Shaping a minibinder against a heme-binding protein

An arginine on a loop, just ahead of a largely hydrophobic helical stretch, marks the binding site on this heme-binding protein from Pseudomonadota.

Target sequence: MSSKPVLTLDDARRIAAAAETEAQANGWKVTIAVADDGGHLLYLQRTHDTKFGSVETAIMKAHAAVAFQYATKDSETAVQTGRLIHLALPGVIPAEGGVPLLRDGVVIGGLGISGVRATQDGQIAAAGAAAL

The starting design is a helical minibinder of 87 residues: GPDDLLEKALEDGDVAAMSDLMKLQAKIDGEEPPAEQAARKARFLAGLTPEQRRRYITRVEEQRRLAQRFGEYDLLPVYDRALRELR

Nothing here is measured in an experiment; structures and binding effects alike are computed. The target's arginine is R83, and the stretch beside it runs from L84 to L89. Substitutions are always in the binder, and each design is compared with the parent sequence, meaning the best one so far.

Design 1. The substitutions are M to R at position 18, Q to K at 37 and L to A at 75. In helix 2, M18 rests against target F68, L89 and P90; Q37 in helix 3 meets target T81, and L75 in helix 5 covers target I93, P94 and A95. Predicted affinity is far lower. No reliable bound arrangement emerges, so the cause is uncertain, though adding charge to one hydrophobic contact while shrinking another is plausibly costly.

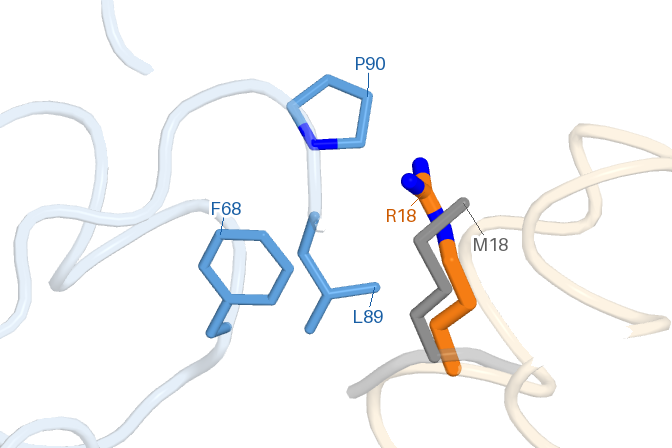
M to R at position 18, with the old side chain gray, the new one orange, and target F68, L89 and P90 blue. In every panel, a dashed line is a polar contact in that particular model; the discussion ignores those that don't recur across predictions.

Design 2. K to Y at position 23 comes with V to L at 60. In helix 2, K23 hydrogen-bonds to target Q69, while V60 in helix 4 touches target L87. Computed binding goes down. L60 keeps that contact, but Y23 finds no lasting partner, which suggests the lost polar interaction contributes.

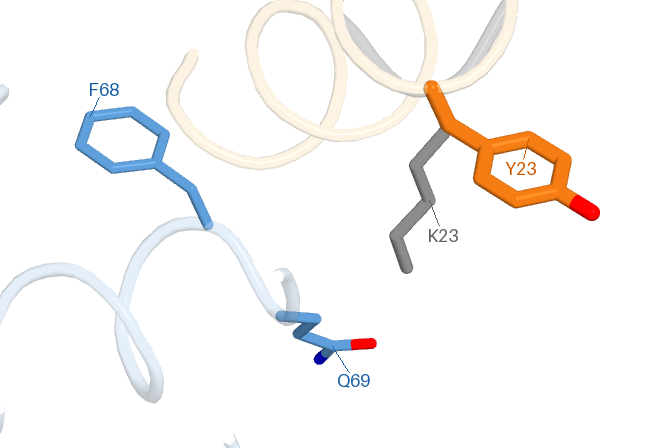
K to Y at position 23, near target F68 and Q69.

Design 3. This design has E to Y at position 7 and F to G at 44. E7 in helix 1 only grazes target I85, whereas F44 in helix 3 lies across target L84 and I85. The pair is computed to be unfavorable. Y7 settles against target I85, but G44 loses both contacts. Glycine probably leaves a gap and may loosen the helix.

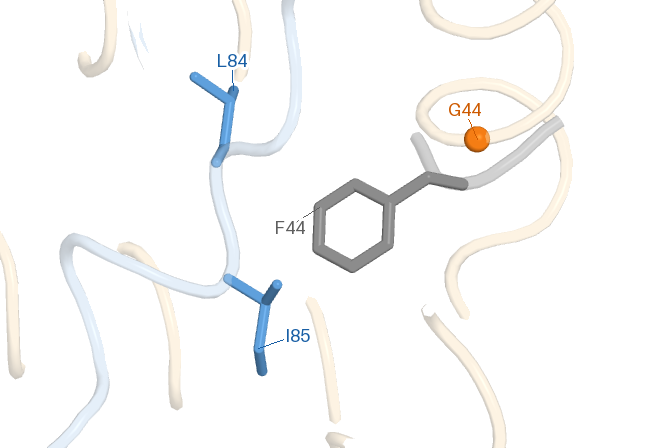
F to G at position 44, beside target L84 and I85.

Design 4. Q to A at position 25 accompanies R to Q at 59. Q25 in helix 2 touches target R83 and hydrogen-bonds to target H86; R59 in helix 4 bonds to the backbone of target A88. The design comes out ahead in the prediction and becomes the parent sequence. A25 just brushes target R83, and Q59 stays against target A88 without the bond. The contacts do not explain the gain, though a hydrogen bond need not repay the cost of stripping water from its partners.

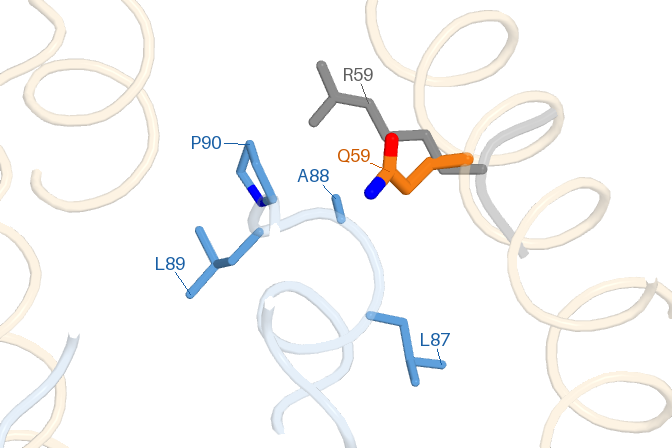
R to Q at position 59, with target L87, A88, L89 and P90.

Design 5. The substitutions are K to M at position 23 and Y to I at 56. In the current model, K23 only skims target Q69, and Y56 in helix 4 touches target A88. Computed binding goes down sharply. M23 lies against target Q69 and Y70, and I56 still reaches target A88. Losing the charge or the ring may matter in ways these contacts miss.

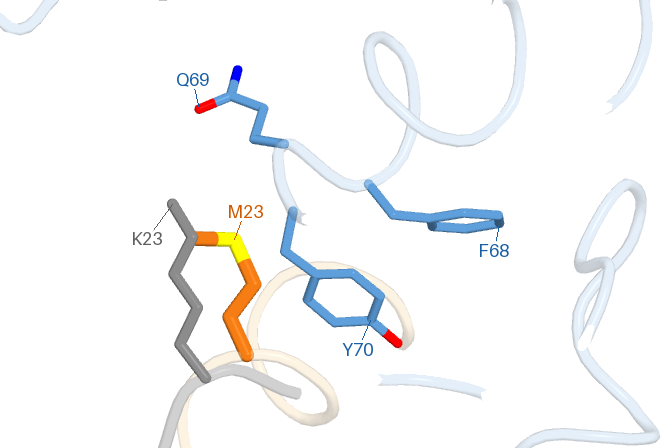
K to M at position 23, near target F68, Q69 and Y70.

Design 6. Neighbors in helix 2 change: M to I at position 22 and K to L at 23. M22 nestles among target F68, Y70, H86 and L89, while K23 grazes target Q69. This is expected to be a much weaker binder. I22 keeps the same partners, and L23 makes only glancing contacts. Branched isoleucine may fit less comfortably than flexible methionine, but the lost lysine could also be responsible.

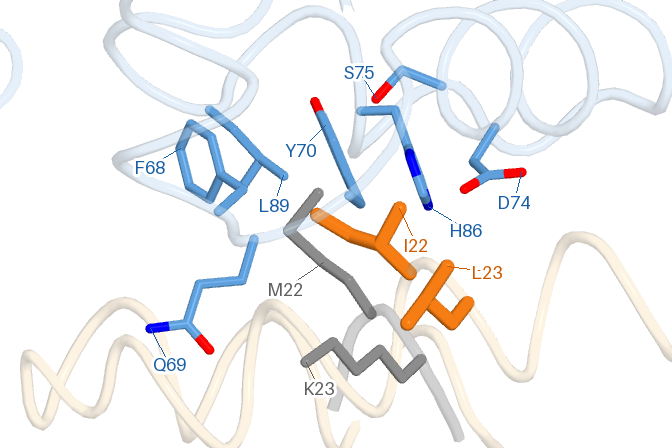
M to I at position 22 and K to L at 23, with target F68, Q69, Y70, H86 and L89.

Design 7. L to W at position 45 joins E to V at 72. L45 in helix 3 hardly reaches target L84, and E72, in a loop, hydrogen-bonds to target T57. The design falls far behind in the prediction. W45 now leans on target L84, but V72 has no stable contact. Valine may be too short here, or tryptophan may crowd its neighbors.

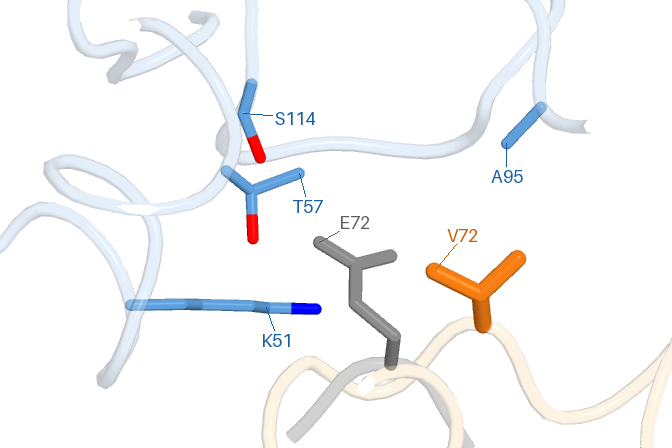
E to V at position 72, near target K51, T57, A95 and S114.

Design 8. This design combines E to W at position 7, L to P at 75 and V to I at 78. L75 rests on target P94, while E7 and V78 merely brush target I85 and V79, respectively. Predicted affinity is higher, and all three are carried forward. W7 covers target I85 and A88, P75 meets target A95, and I78 reaches target L87 and P94. Broader hydrophobic coverage from helices 1 and 5 is a likely reason, though no single substitution can be credited.

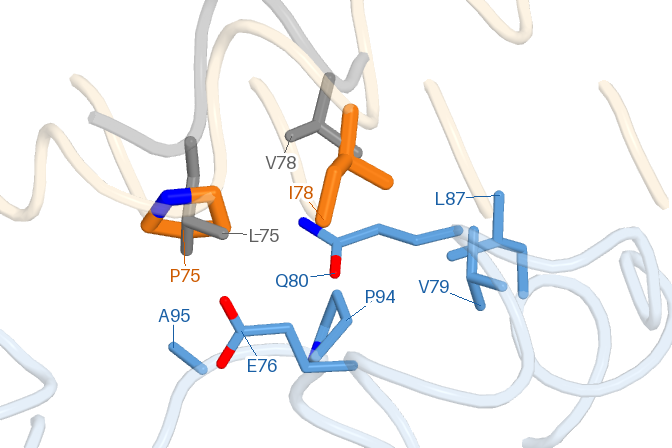
V to I at position 78 and L to P at 75, with target V79, L87, P94 and A95.

Design 9. K to D at position 23 is paired with D to E at 29. K23 now lies along target Q69 and Y70, and D29, also in helix 2, forms a salt bridge with target R83. The combination is computed to be strongly unfavorable. E29 keeps the bridge, while D23 trades packing for a backbone hydrogen bond with target Y70. A short acidic side chain may be a poor replacement for lysine's long reach.

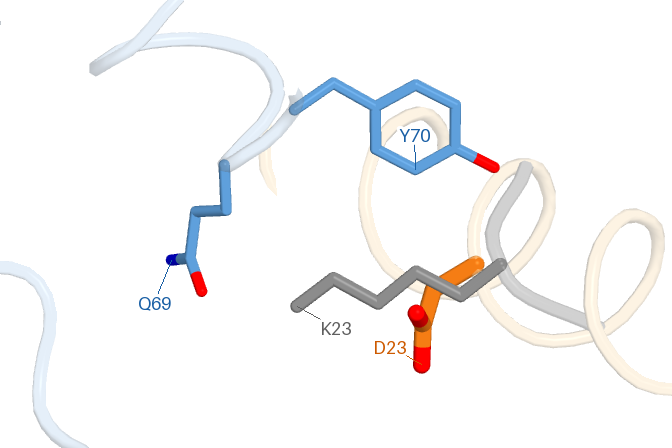
K to D at position 23, beside target Q69 and Y70.

Design 10. At the binder's N terminus come G to S at position 1 and D to N at 3. G1 has no regular partner; D3 forms a salt bridge with target R83 and touches target I85. Predicted affinity is essentially unchanged, and the parent sequence stays. S1 remains free and N3 hydrogen-bonds to target R83, so a neutral polar group seems adequate here.

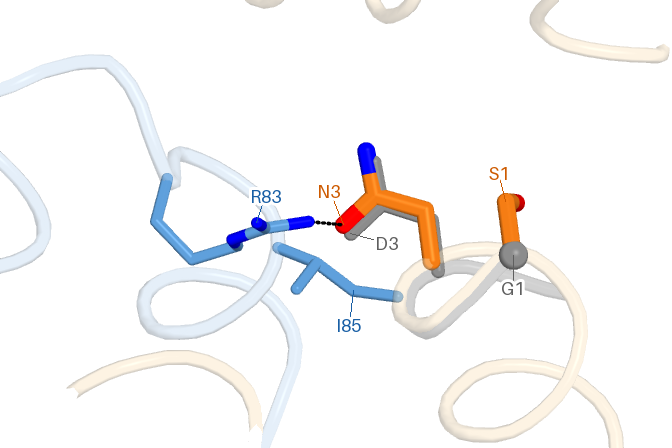
D to N at position 3 and G to S at 1, with target R83 and I85.

Design 11. The substitutions are Y to H at position 56 and E to F at 72. Y56 contacts target L84, L87 and A88; E72 touches target T57 and sits near the like charge of target D121. Computed binding goes up, making this the parent sequence. H56 keeps those contacts and adds a hydrogen bond to the backbone of target L84. F72 spreads over target T57, K61, I93 and A95. The bond, the wider packing and relief of repulsion could all contribute.

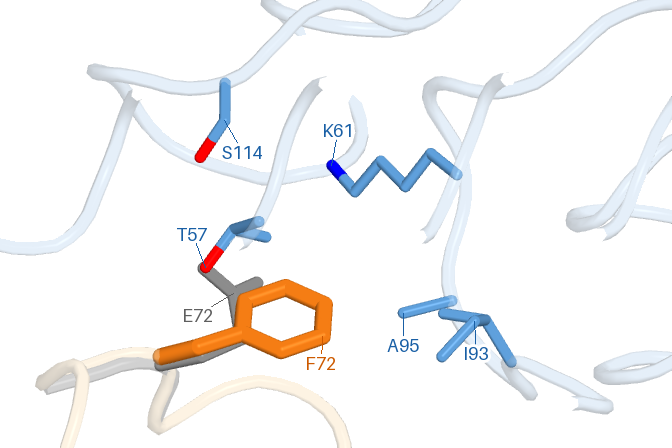
E to F at position 72, among target T57, K61, I93 and A95.

Design 12. M to I at position 18 comes with F to Y at 72. M18 touches target F68 and L89, and F72 covers target T57, K61, I93 and A95. A weaker binder is expected. I18 retains its partners, while Y72 gains a hydrogen bond to target K61 but leaves target I93. The hydroxyl may shift the ring, or isoleucine may suit helix 2 less well.

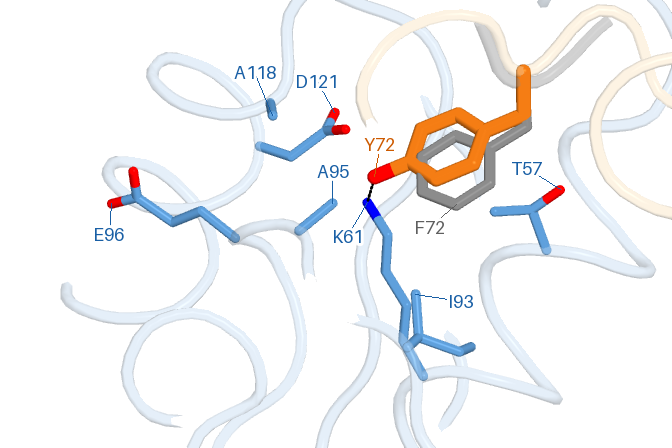
F to Y at position 72, with target T57, K61, I93 and A95.

Design 13. Here the substitutions are L to V at position 6, A to R at 26 and R to M at 40. L6 touches target I85, and A26 grazes target Y70. R40, in helix 3, hydrogen-bonds to the backbone of target T81 and G82, close to the positive charge of target R83. Predicted affinity is much lower. V6 keeps its contact and R26 gains a salt bridge to target D74, but M40 only rests on target R83. The lost backbone bonds may outweigh the improved charge pairing.

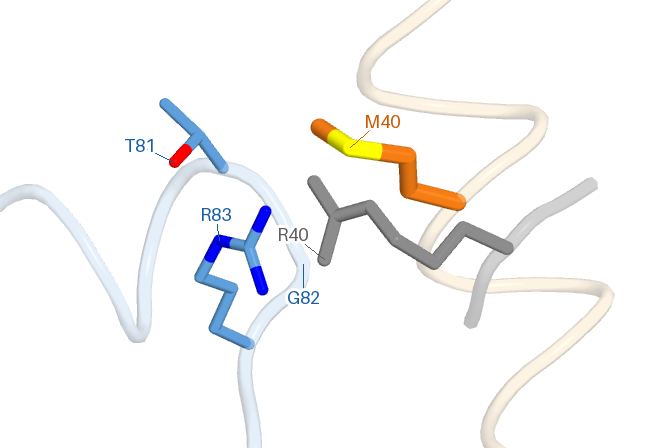
R to M at position 40, beside target T81, G82 and R83.

Design 14. R to D at position 40 joins F to Y at 72. R40 grips the backbone of target T81 and G82, and F72 occupies the patch around target T57. The design comes out far behind in the prediction. D40 replaces the backbone bonds with a salt bridge to target R83, and Y72 keeps only target T57 and I93. Tyrosine may share the blame, but backbone bonding again looks more valuable than charge pairing.

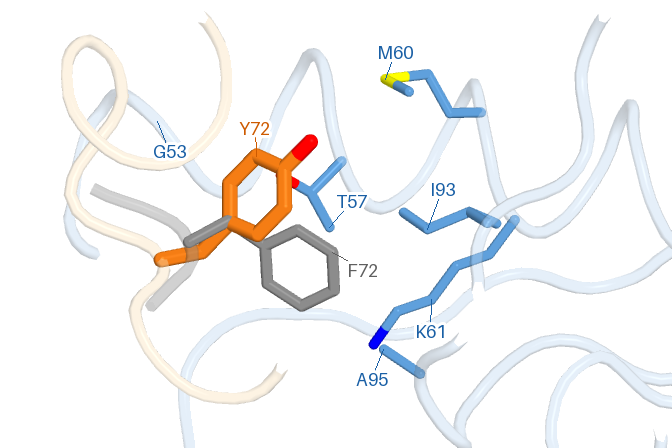
F to Y at position 72, near target T57, M60, K61, I93 and A95.

Design 15. L to F at position 45 accompanies Q to N at 59. L45 now rests on target L84, and Q59 on target A88. Computed binding goes down steeply. Both contacts persist, and N59 adds hydrogen bonds to the backbone of target L87 and L89. These local contacts do not explain the drop, although losses elsewhere, including binder V15 against target F68, hint at a shifted fit.

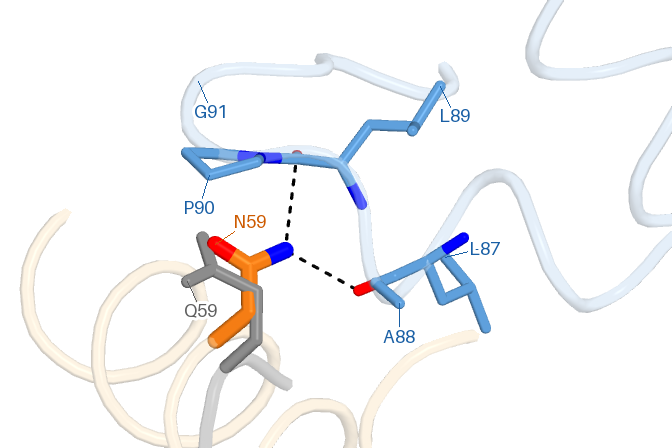
Q to N at position 59, with target L87, A88 and L89.

Design 16. Helix 1 receives P to T at position 2 and W to K at 7. P2 touches target R83, and W7 covers target I85 and A88. The pair is computed to be highly unfavorable. T2 scarcely reaches its partner, K7 retains only target I85, and binder M18 loses target F68 and L89. Reduced hydrophobic coverage is a plausible cause.

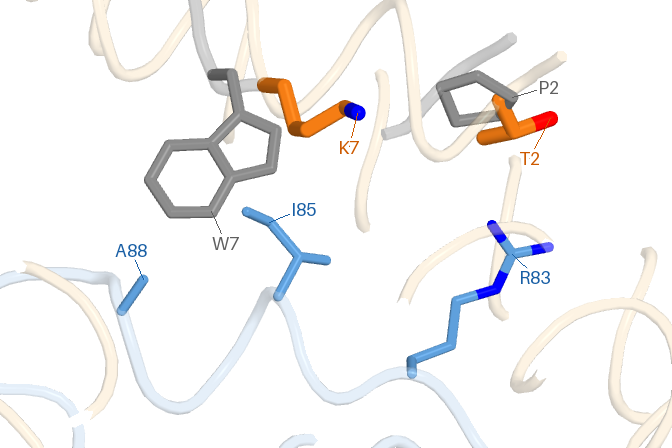
W to K at position 7 and P to T at 2, with target R83, I85 and A88.

Design 17. The substitutions are S to F at position 19 and Q to F at 63. S19 in helix 2 hydrogen-bonds to the backbone of target F68, while Q63 in helix 4 skims target G91, V92 and I93. This is expected to be a far weaker binder. F19 meets target A67, F68 and Q69 without that bond, and F63 touches target L87 and V92. Binder L10, V15 and M18 each lose contacts, suggesting that the added bulk wedges the surfaces apart.

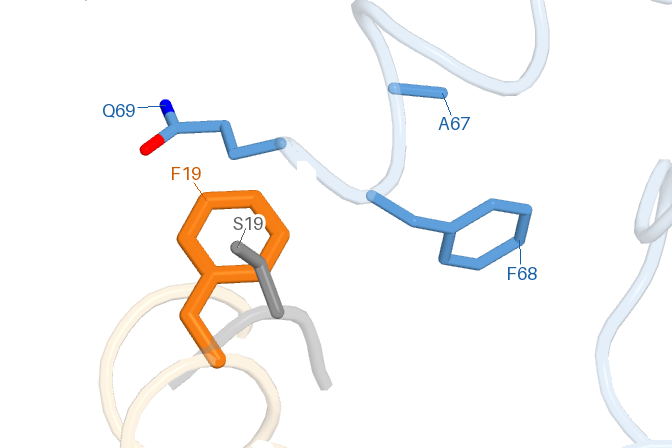
S to F at position 19, beside target A67, F68 and Q69.

The best overall is design 11, whose predicted affinity is far higher than that of the start and whose interface is modelled with confidence. It carries E to W at position 7, Q to A at 25, Y to H at 56, R to Q at 59, E to F at 72, L to P at 75 and V to I at 78.

Final sequence: GPDDLLWKALEDGDVAAMSDLMKLAAKIDGEEPPAEQAARKARFLAGLTPEQRRRHITQVEEQRRLAQRFGFYDPLPIYDRALRELR

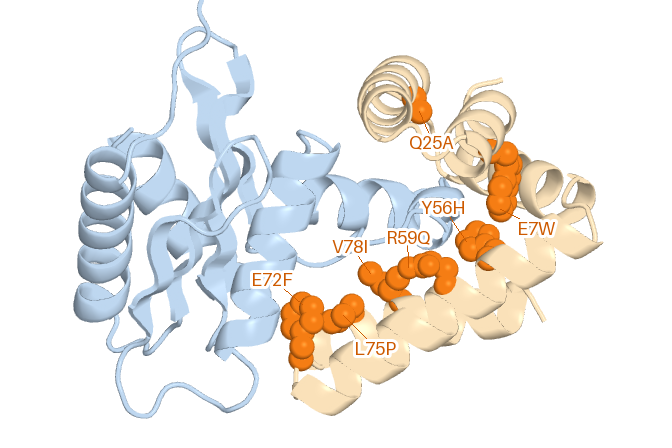
The final complex, with the target pale blue, the binder pale orange, and side chains that differ from the start as orange spheres.

The predictions favor hydrophobic coverage of the target from L84 to L89, supplied by binder W7, L10, F44 and I78, with binder M18 and M22 extending it to target F68. They also favor phenylalanine at position 72, against target T57, K61, I93 and A95. Alanine at 25, glutamine at 59 and proline at 75 fit alongside these. Because substitutions come in groups, each positional preference is an inference.

Among polar contacts, the predictions favor binder S19, R40 and H56 bonding to the target backbone, and a lysine at 23 beside target Q69. Target R83 pairs with binder D3 and D29, though position 3 tolerates asparagine. They argue against charge at 7 or 18, glycine at 44, bulky rings together at 19 and 63, and giving up the backbone bonds at 40 for a salt bridge.